# Substitutions at the interface of a minibinder against SmtB

The target was the bacterial HTH-type transcriptional repressor SmtB: MAKRSPSKTCDSTPVKLTADPTAETFAKLAWAIAHPARVQIVRLLIGRKACICGEIVDCLPLAQSTVSQHLKILKESGLIQGEVDGPKVCYCINSDKLEQLKTLVAGL

The starting design was a 94-residue minibinder: MTRRELREKLEEYKAEVKEEYERLGVSPQLAMNALYDLADAAHAYLKENSERGARILNRVFTEMVDRMTAEEAYENFDEYIEDFKDELERRVFA

The predicted pose of the binder on its target:
Amino acid sequence: MAKRSPSKTCDSTPVKLTADPTAETFAKLAWAIAHPARVQIVRLLIGRKACICGEIVDCLPLAQSTVSQHLKILKESGLIQGEVDGPKVCYCINSDKLEQLKTLVAGL
Amino acid sequence: MTRRELREKLEEYKAEVKEEYERLGVSPQLAMNALYDLADAAHAYLKENSERGARILNRVFTEMVDRMTAEEAYENFDEYIEDFKDELERRVFA
């Protein structure tokens, strides 16, 4: 018995997982928003259509220490940008990265 | 708020977070998300019962996450949860 039923649903040729920079970018951006708090931070920044200077934590029912971690993750992904403005940090959506993420999702 | 009351609440939040984490599938990213959710639940309780305790929570959690990676949290998940609970209780009632 060398062979079973020919009910395959996949091409027998393996998918190459290396050297696909769009998949890598997509995975990094998806990971950045893989928590409800990070989704809400992004929605907040999009809805304001401007940078938020001051305490984003005031808009969220979350510990300041967890909000700081979420902002760090979002900033490291490039999805948001943070700038020091005197005693405040201002956070803005990165419109180019946001559009890139939307395009990647649409291409699935 | 008594020491026993805080301990019991932290056990309740731990159980809720672990149930969700196990239901969603276990990964380094989900382990970190579970730790955030535990900290947020405990913070909400402390905000209503001990504002000093809520400030202590922020310090304890920051110190913990500054010393770990997501992979470390995943591999040692139960240990980090217990260390967080124990350190928080200890410092709130120190």
């Amino acid at each position: 018995m060398a062979k079973r039923s020919p009910s395959k649903t996949c091409d027998s040729t393996p998918v190459k997982l290396t050297a696909d920079p769009t998949a890598e970018t997509f995975a990094k951006l998806a990971w950045a928003i893989a928590h409800p708090a990070r989704v809400q931070i992004v929605r907040l920044l999009i809805g304001r259509k401007a940078c938020i200077c001051g305490e984003i934590v005031d808009c969220l029912p979350l510990a300041q220490s967890t909000v700081s971690q979420h902002l760090k993750i979002l900033k490291e992904s490039g999805l948001i940008q943070g700038e020091v403005d005197g005693p405040k940090v201002c956070y803005c959506i990165n419109s180019d990265k946001l559009e890139q993420l939307k395009t990647l999702v649409a291409g699935l | 708020m008594t020491r026993r009351e805080l301990r019991e609440k932290l056990e309740e939040y731990k159980a809720e977070v672990k149930e969700e984490y196990e239901r969603l599938g276990v990964s380094p990213q989900l382990a970190m998300n579970a730790l955030y959710d535990l900290a947020d639940a405990a913070h909400a309780y402390l905000k209503e019962n001990s504002e000093r305790g809520a400030r202590i929570l922020n310090r304890v959690f920051t110190e913990m996450v500054d010393r770990m990676t997501a992979e470390e949290a995943y591999e040692n998940f139960d240990e980090y949860i217990e260390d967080f609970k124990d350190e928080l209780e200890r410092r709130v009632f120190a």

All structures and effects on binding described here were computed rather than measured.

The target site ran from Trp31, Ala34 and His35 to a loop carrying Leu62 and Ala63 and a helix carrying Ser65, Thr66, Gln69, His70 and Ile73. Binder helix 2 lay across it, forming hydrogen bonds through Asn33, Asp37 and Asp40. From binder helix 3, Asn58 hydrogen-bonded to target Ser65, while Phe61 and Val65 added packing.

## Trial 1: Y36M, H43D, A70M

Together, Y36M, H43D and A70M were predicted to be tolerated, with no clear change in binding, and the starting design was retained. Binder Met36 kept the tyrosine's contacts with target Gln69 and His70 but exchanged Ile73 for Thr66. Binder Asp43 added a hydrogen bond to the target's Ala63 backbone, and Met70 reached target Trp31. Elsewhere, binder Asn33 gained a hydrogen bond to target Arg38, while Val65 left target Gln69. Gains and losses may have cancelled.

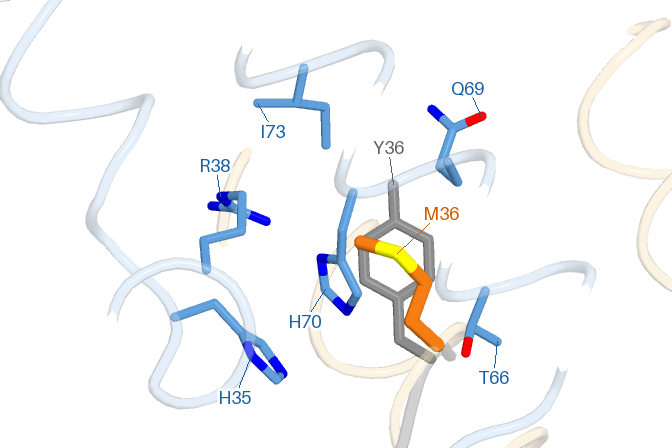
Y36M beside target Thr66, Gln69, His70 and Ile73, with the old side chain gray, the new one orange and target residues blue. Each close-up shows one of several predicted models, with close polar atoms joined by dashes; the description keeps to bonds found in a majority of the models.

## Trial 2: D37Y

D37Y was predicted to weaken binding greatly relative to the starting design. Binder Asp37 had hydrogen-bonded to target His35, and the variant could not be placed reliably. A bulky aromatic ring probably could not reproduce that short polar link.

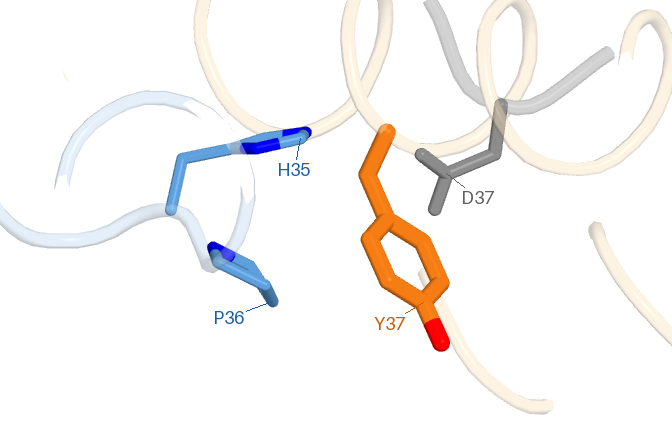
D37Y beside target His35 and Pro36.

## Trial 3: N33D, Y36N, L57A

The combination of N33D, Y36N and L57A was predicted to be highly damaging. Binder Asn33 had hydrogen-bonded to the target's Ala34 backbone, Tyr36 had rested on the target helix, and Leu57 had grazed target Ala63 and Ser65. The new arrangement was uncertain. Losing the amide donor at 33 or nonpolar surface at 36 and 57 could each have contributed.

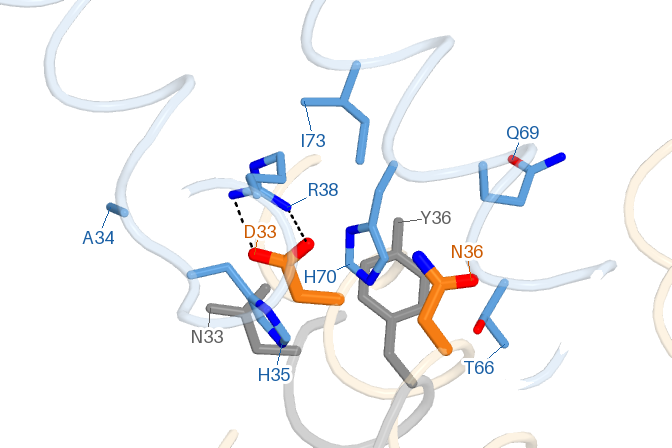
Y36N and N33D with target Ala34, His35, Gln69 and His70.

## Trial 4: N33H

With N33H, the modelled interaction became far weaker than in the starting design. No dependable binding geometry emerged. Binder Asn33 had fitted against target His35 while bonding to the Ala34 backbone, an arrangement the larger imidazole ring may have been unable to match.

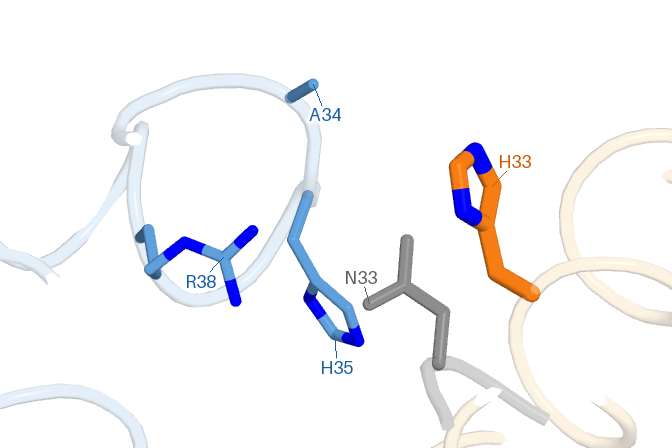
N33H near target Ala34, His35 and Arg38.

## Trial 5: Y36L, D40E, H43R

Y36L, D40E and H43R were jointly predicted to destabilize the complex severely. Binder Asp40 had lain against target Leu62 and hydrogen-bonded to Thr66 and the Ala63 backbone. The longer glutamate may have overshot these partners, but the variant's placement was unresolved and the accompanying substitutions could also have been responsible.

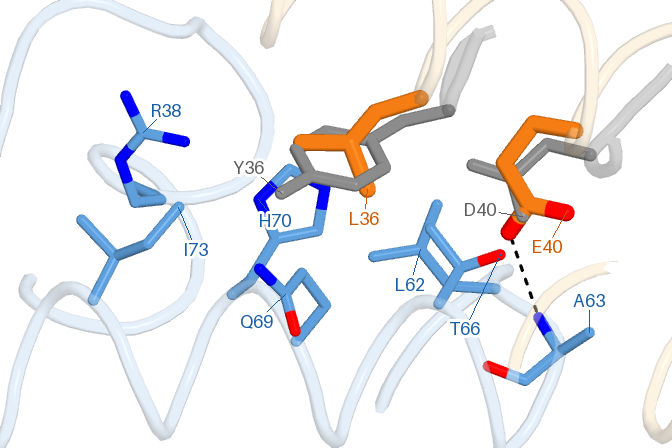
Y36L and D40E with target Leu62, Ala63, Thr66 and His70.

## Trial 6: Y36I, H43F, A70E

Y36I, H43F and A70E were predicted to strengthen binding, and this variant became the best design so far. Binder Ile36 sat against target Thr66, Gln69 and His70, giving up Ile73. Binder Phe43 covered target Leu62 as well as Ala63, which suggested that a nonpolar ring suited this loop. Binder Glu70 met target Trp31, which alanine had not steadily reached.

Binder Asn33 also gained a hydrogen bond to target Arg38, and Phe61 reached target Gln69. No single substitution could be credited.

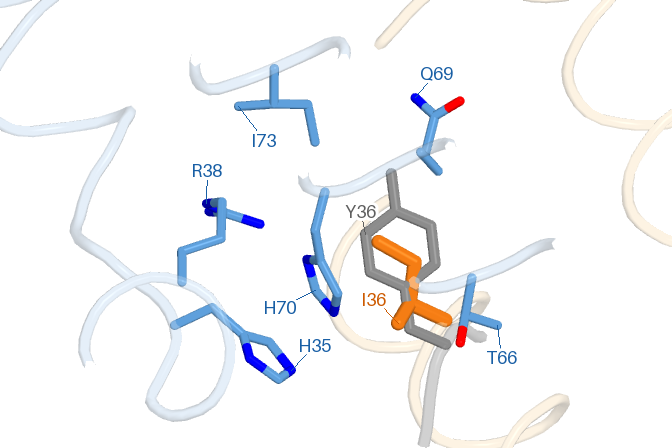
Y36I among target Thr66, Gln69, His70 and Ile73.

## Trial 7: F61M

The F61M variant was predicted to bind worse than the trial 6 design. Binder Met61 still contacted target Ser65 and Thr66 but lost Gln69. The broad, rigid phenyl ring probably spanned this face of the helix better than a flexible chain.

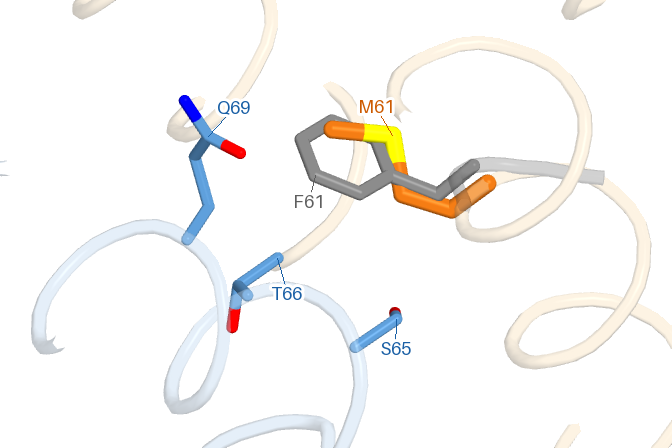
F61M facing target Ser65, Thr66 and Gln69.

## Trial 8: N33I, F43Y, E70M

The modelled interaction became much weaker with N33I, F43Y and E70M. The variant had no well-defined position on the target. Isoleucine lacked the amide with which binder Asn33 could bond to target Ala34 and Arg38, a plausible cause given trial 4. Effects of the added hydroxyl at 43 or the methionine at 70 could not be excluded.

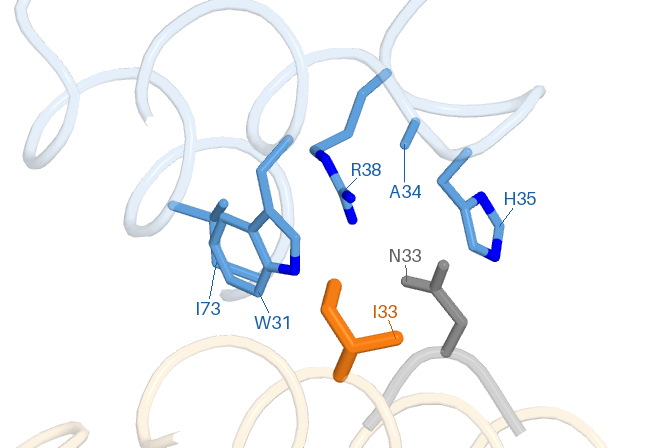
N33I with target Trp31, Ala34, His35 and Arg38.

## Trial 9: S27N, Q29H

S27N with Q29H was predicted to be advantageous, and both were carried forward. Binder His29 lay against target Trp31, as glutamine had, while Asn27 brushed the same residue, where serine had made no steady contact. Binder Phe61 lost target Gln69. Histidine's ring may have suited the indole, although the contacts did not clearly explain the gain.

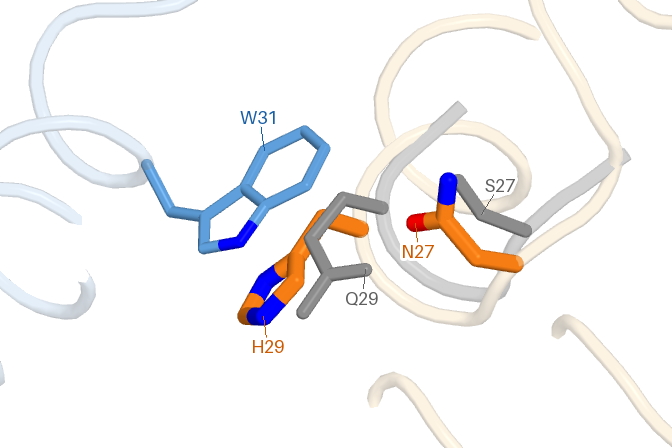
Q29H and S27N beside target Trp31.

## Trial 10: V26G

V26G was predicted to stabilize the complex further and was added to the best design so far. Neither valine nor glycine at this binder loop position contacted the target steadily, but neighbouring Asn27 now settled against target Trp31. Glycine's backbone freedom may have let the loop move closer.

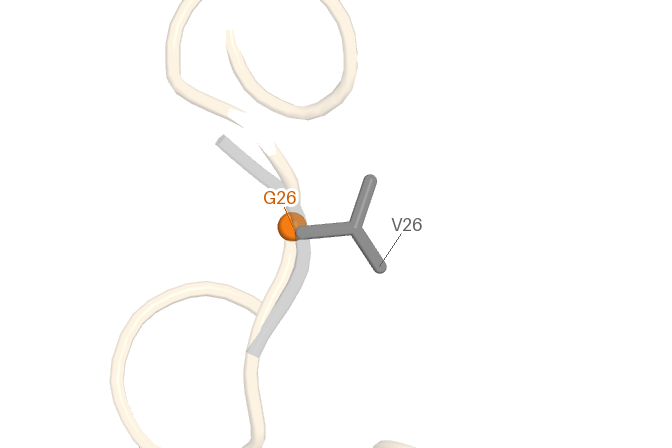
V26G, with no target residue near enough to be drawn.

## Trial 11: N27S, H29Q, I36M

N27S, H29Q and I36M were predicted to weaken binding relative to the trial 10 design. Binder Ser27 lost target Trp31, whereas Gln29 retained it. Binder Met36 kept isoleucine's partners, but Val65 separated from target Gln69. The result was consistent with undoing trial 9, although the methionine's share was unknown.

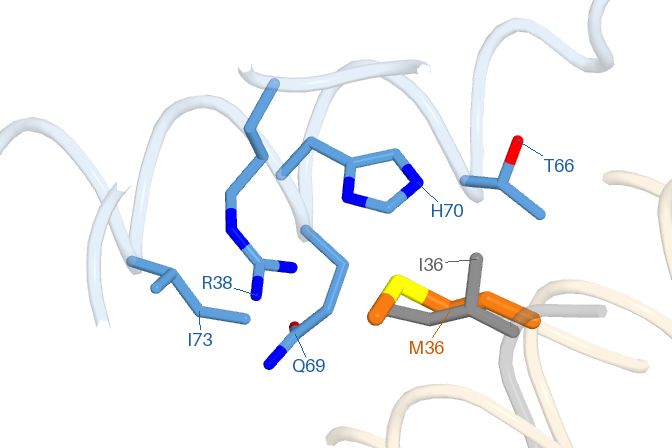
I36M near target Thr66, Gln69 and His70.

## Trial 12: M32F, D37N, F43G

A variant carrying M32F, D37N and F43G was predicted to bind far worse. Its orientation on the target was unclear. The substitutions put a ring where binder Met32 had met target Gln69, removed the charge facing target His35, and deleted the side chain covering target Leu62 and Ala63. Any of these could have mattered.

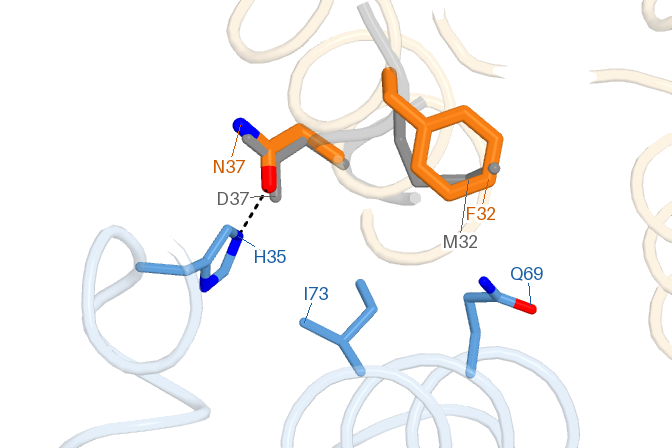
M32F and D37N with target His35, Gln69 and Ile73.

## Trial 13: I36N

On its own, I36N was predicted to be very damaging. Binder Asn36 still touched target Thr66 and His70, but both it and binder Met32 lost target Gln69. A polar amide was probably a poor replacement for nonpolar bulk in the middle of the interface, where it could shed water without gaining a hydrogen bond.

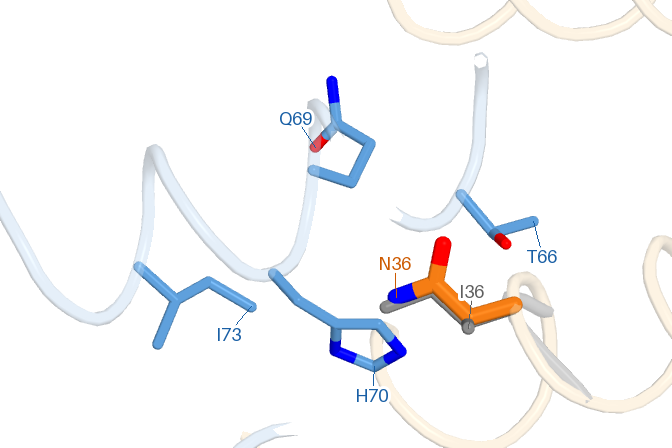
I36N among target Thr66, Gln69, His70 and Ile73.

## Trial 14: D37K

D37K was predicted to destabilize the complex greatly. Binder Lys37 lay against target His35 without the aspartate's hydrogen bond, and binder Val65 lost target Gln69. Together with D37Y, this suggested that the histidine favored a short, acidic hydrogen-bond acceptor.

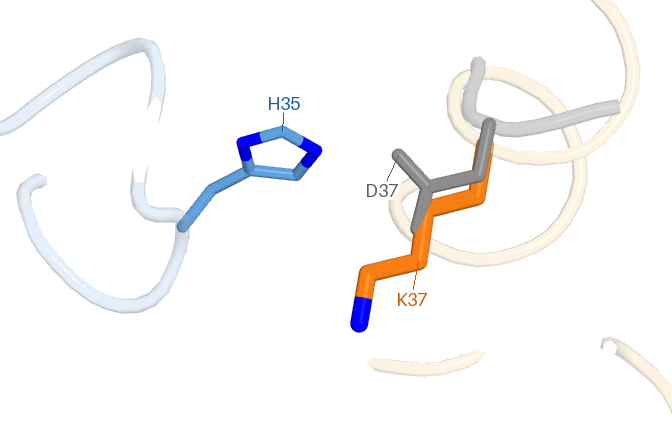
D37K beside target His35.

## Trial 15: L57R

L57R made the modelled interaction far weaker. Binder Leu57 had only skimmed target Ala63 and Ser65, and arginine kept just the light Ala63 contact. Other losses were broader: binder Asp40 lost its bond to the target's Ala63 backbone, Phe43 left target Leu62, and Val65 left target Gln69. The leucine may have supported the packing of the binder's helices, which a long, charged side chain disturbed.

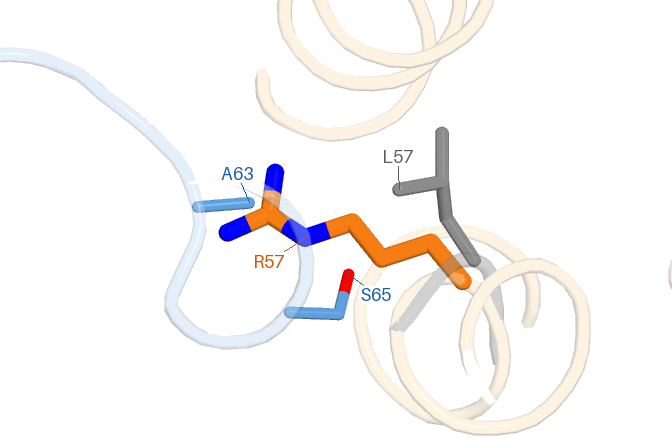
L57R near target Ala63 and Ser65.

## Trial 16: N27Q, L57E

Pairing N27Q with L57E was predicted to weaken binding sharply. Binder Gln27 and Leu30 both lost target Trp31, and new contacts to it from binder Asn33 and Glu70 evidently did not compensate. Binder Glu57 only grazed target Ala63, Phe43 again left target Leu62, and Asn58 lost a hydrogen bond to the target's Gln64 backbone. The resemblance to trial 15 suggested that position 57 disfavored either charge, although L57E was not tested alone.

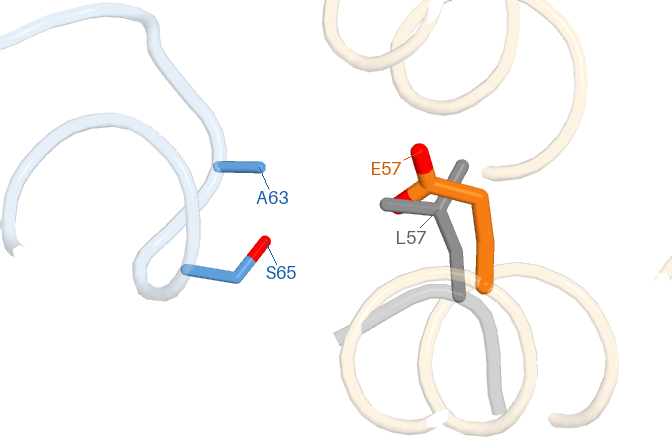
L57E near target Ala63 and Ser65.

## The final design

The best design overall came from trial 10 and was predicted to bind far better than the start. It carried V26G, S27N, Q29H, Y36I, H43F and A70E.

Its sequence was: MTRRELREKLEEYKAEVKEEYERLGGNPHLAMNALIDLADAAFAYLKENSERGARILNRVFTEMVDRMTEEEAYENFDEYIEDFKDELERRVFA

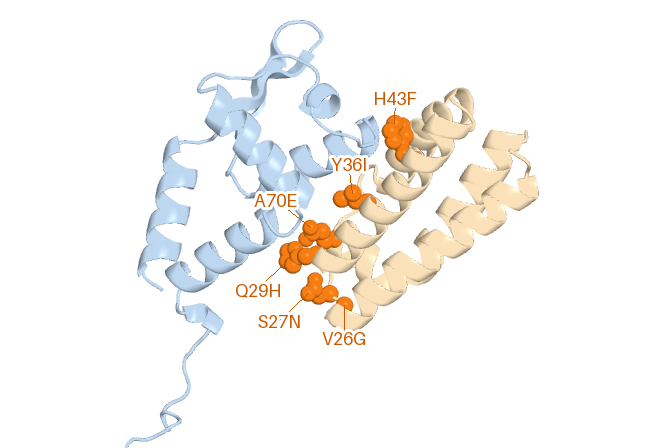
The whole final complex, with the target pale blue, the binder pale orange and side chains differing from the start as orange spheres.

## What the target wants from a binder

The predictions favored short polar side chains along binder helix 2: Asn33 for target Ala34 and Arg38, Asp37 for target His35, and Asp40 for target Ala63 and Thr66. Around these they favored nonpolar packing, with binder Ile36, Phe61, Met32 and Val65 on the target's Ser65–His70 stretch and Phe43 over target Leu62 and Ala63. Binder Asn58 supplied further hydrogen bonds, while Asn27, His29 and Leu30 gathered around target Trp31, apparently helped by Gly26. Evidence was most direct for binder positions 26, 33, 36, 37, 57 and 61, which were each changed alone.

The predictions argued against replacing binder Asn33, placing a bulky or positive side chain at 37, putting a small polar residue at 36, or exchanging the ring at 61 for methionine. They also disfavored charge in place of binder Leu57, even though that residue hardly reached the target.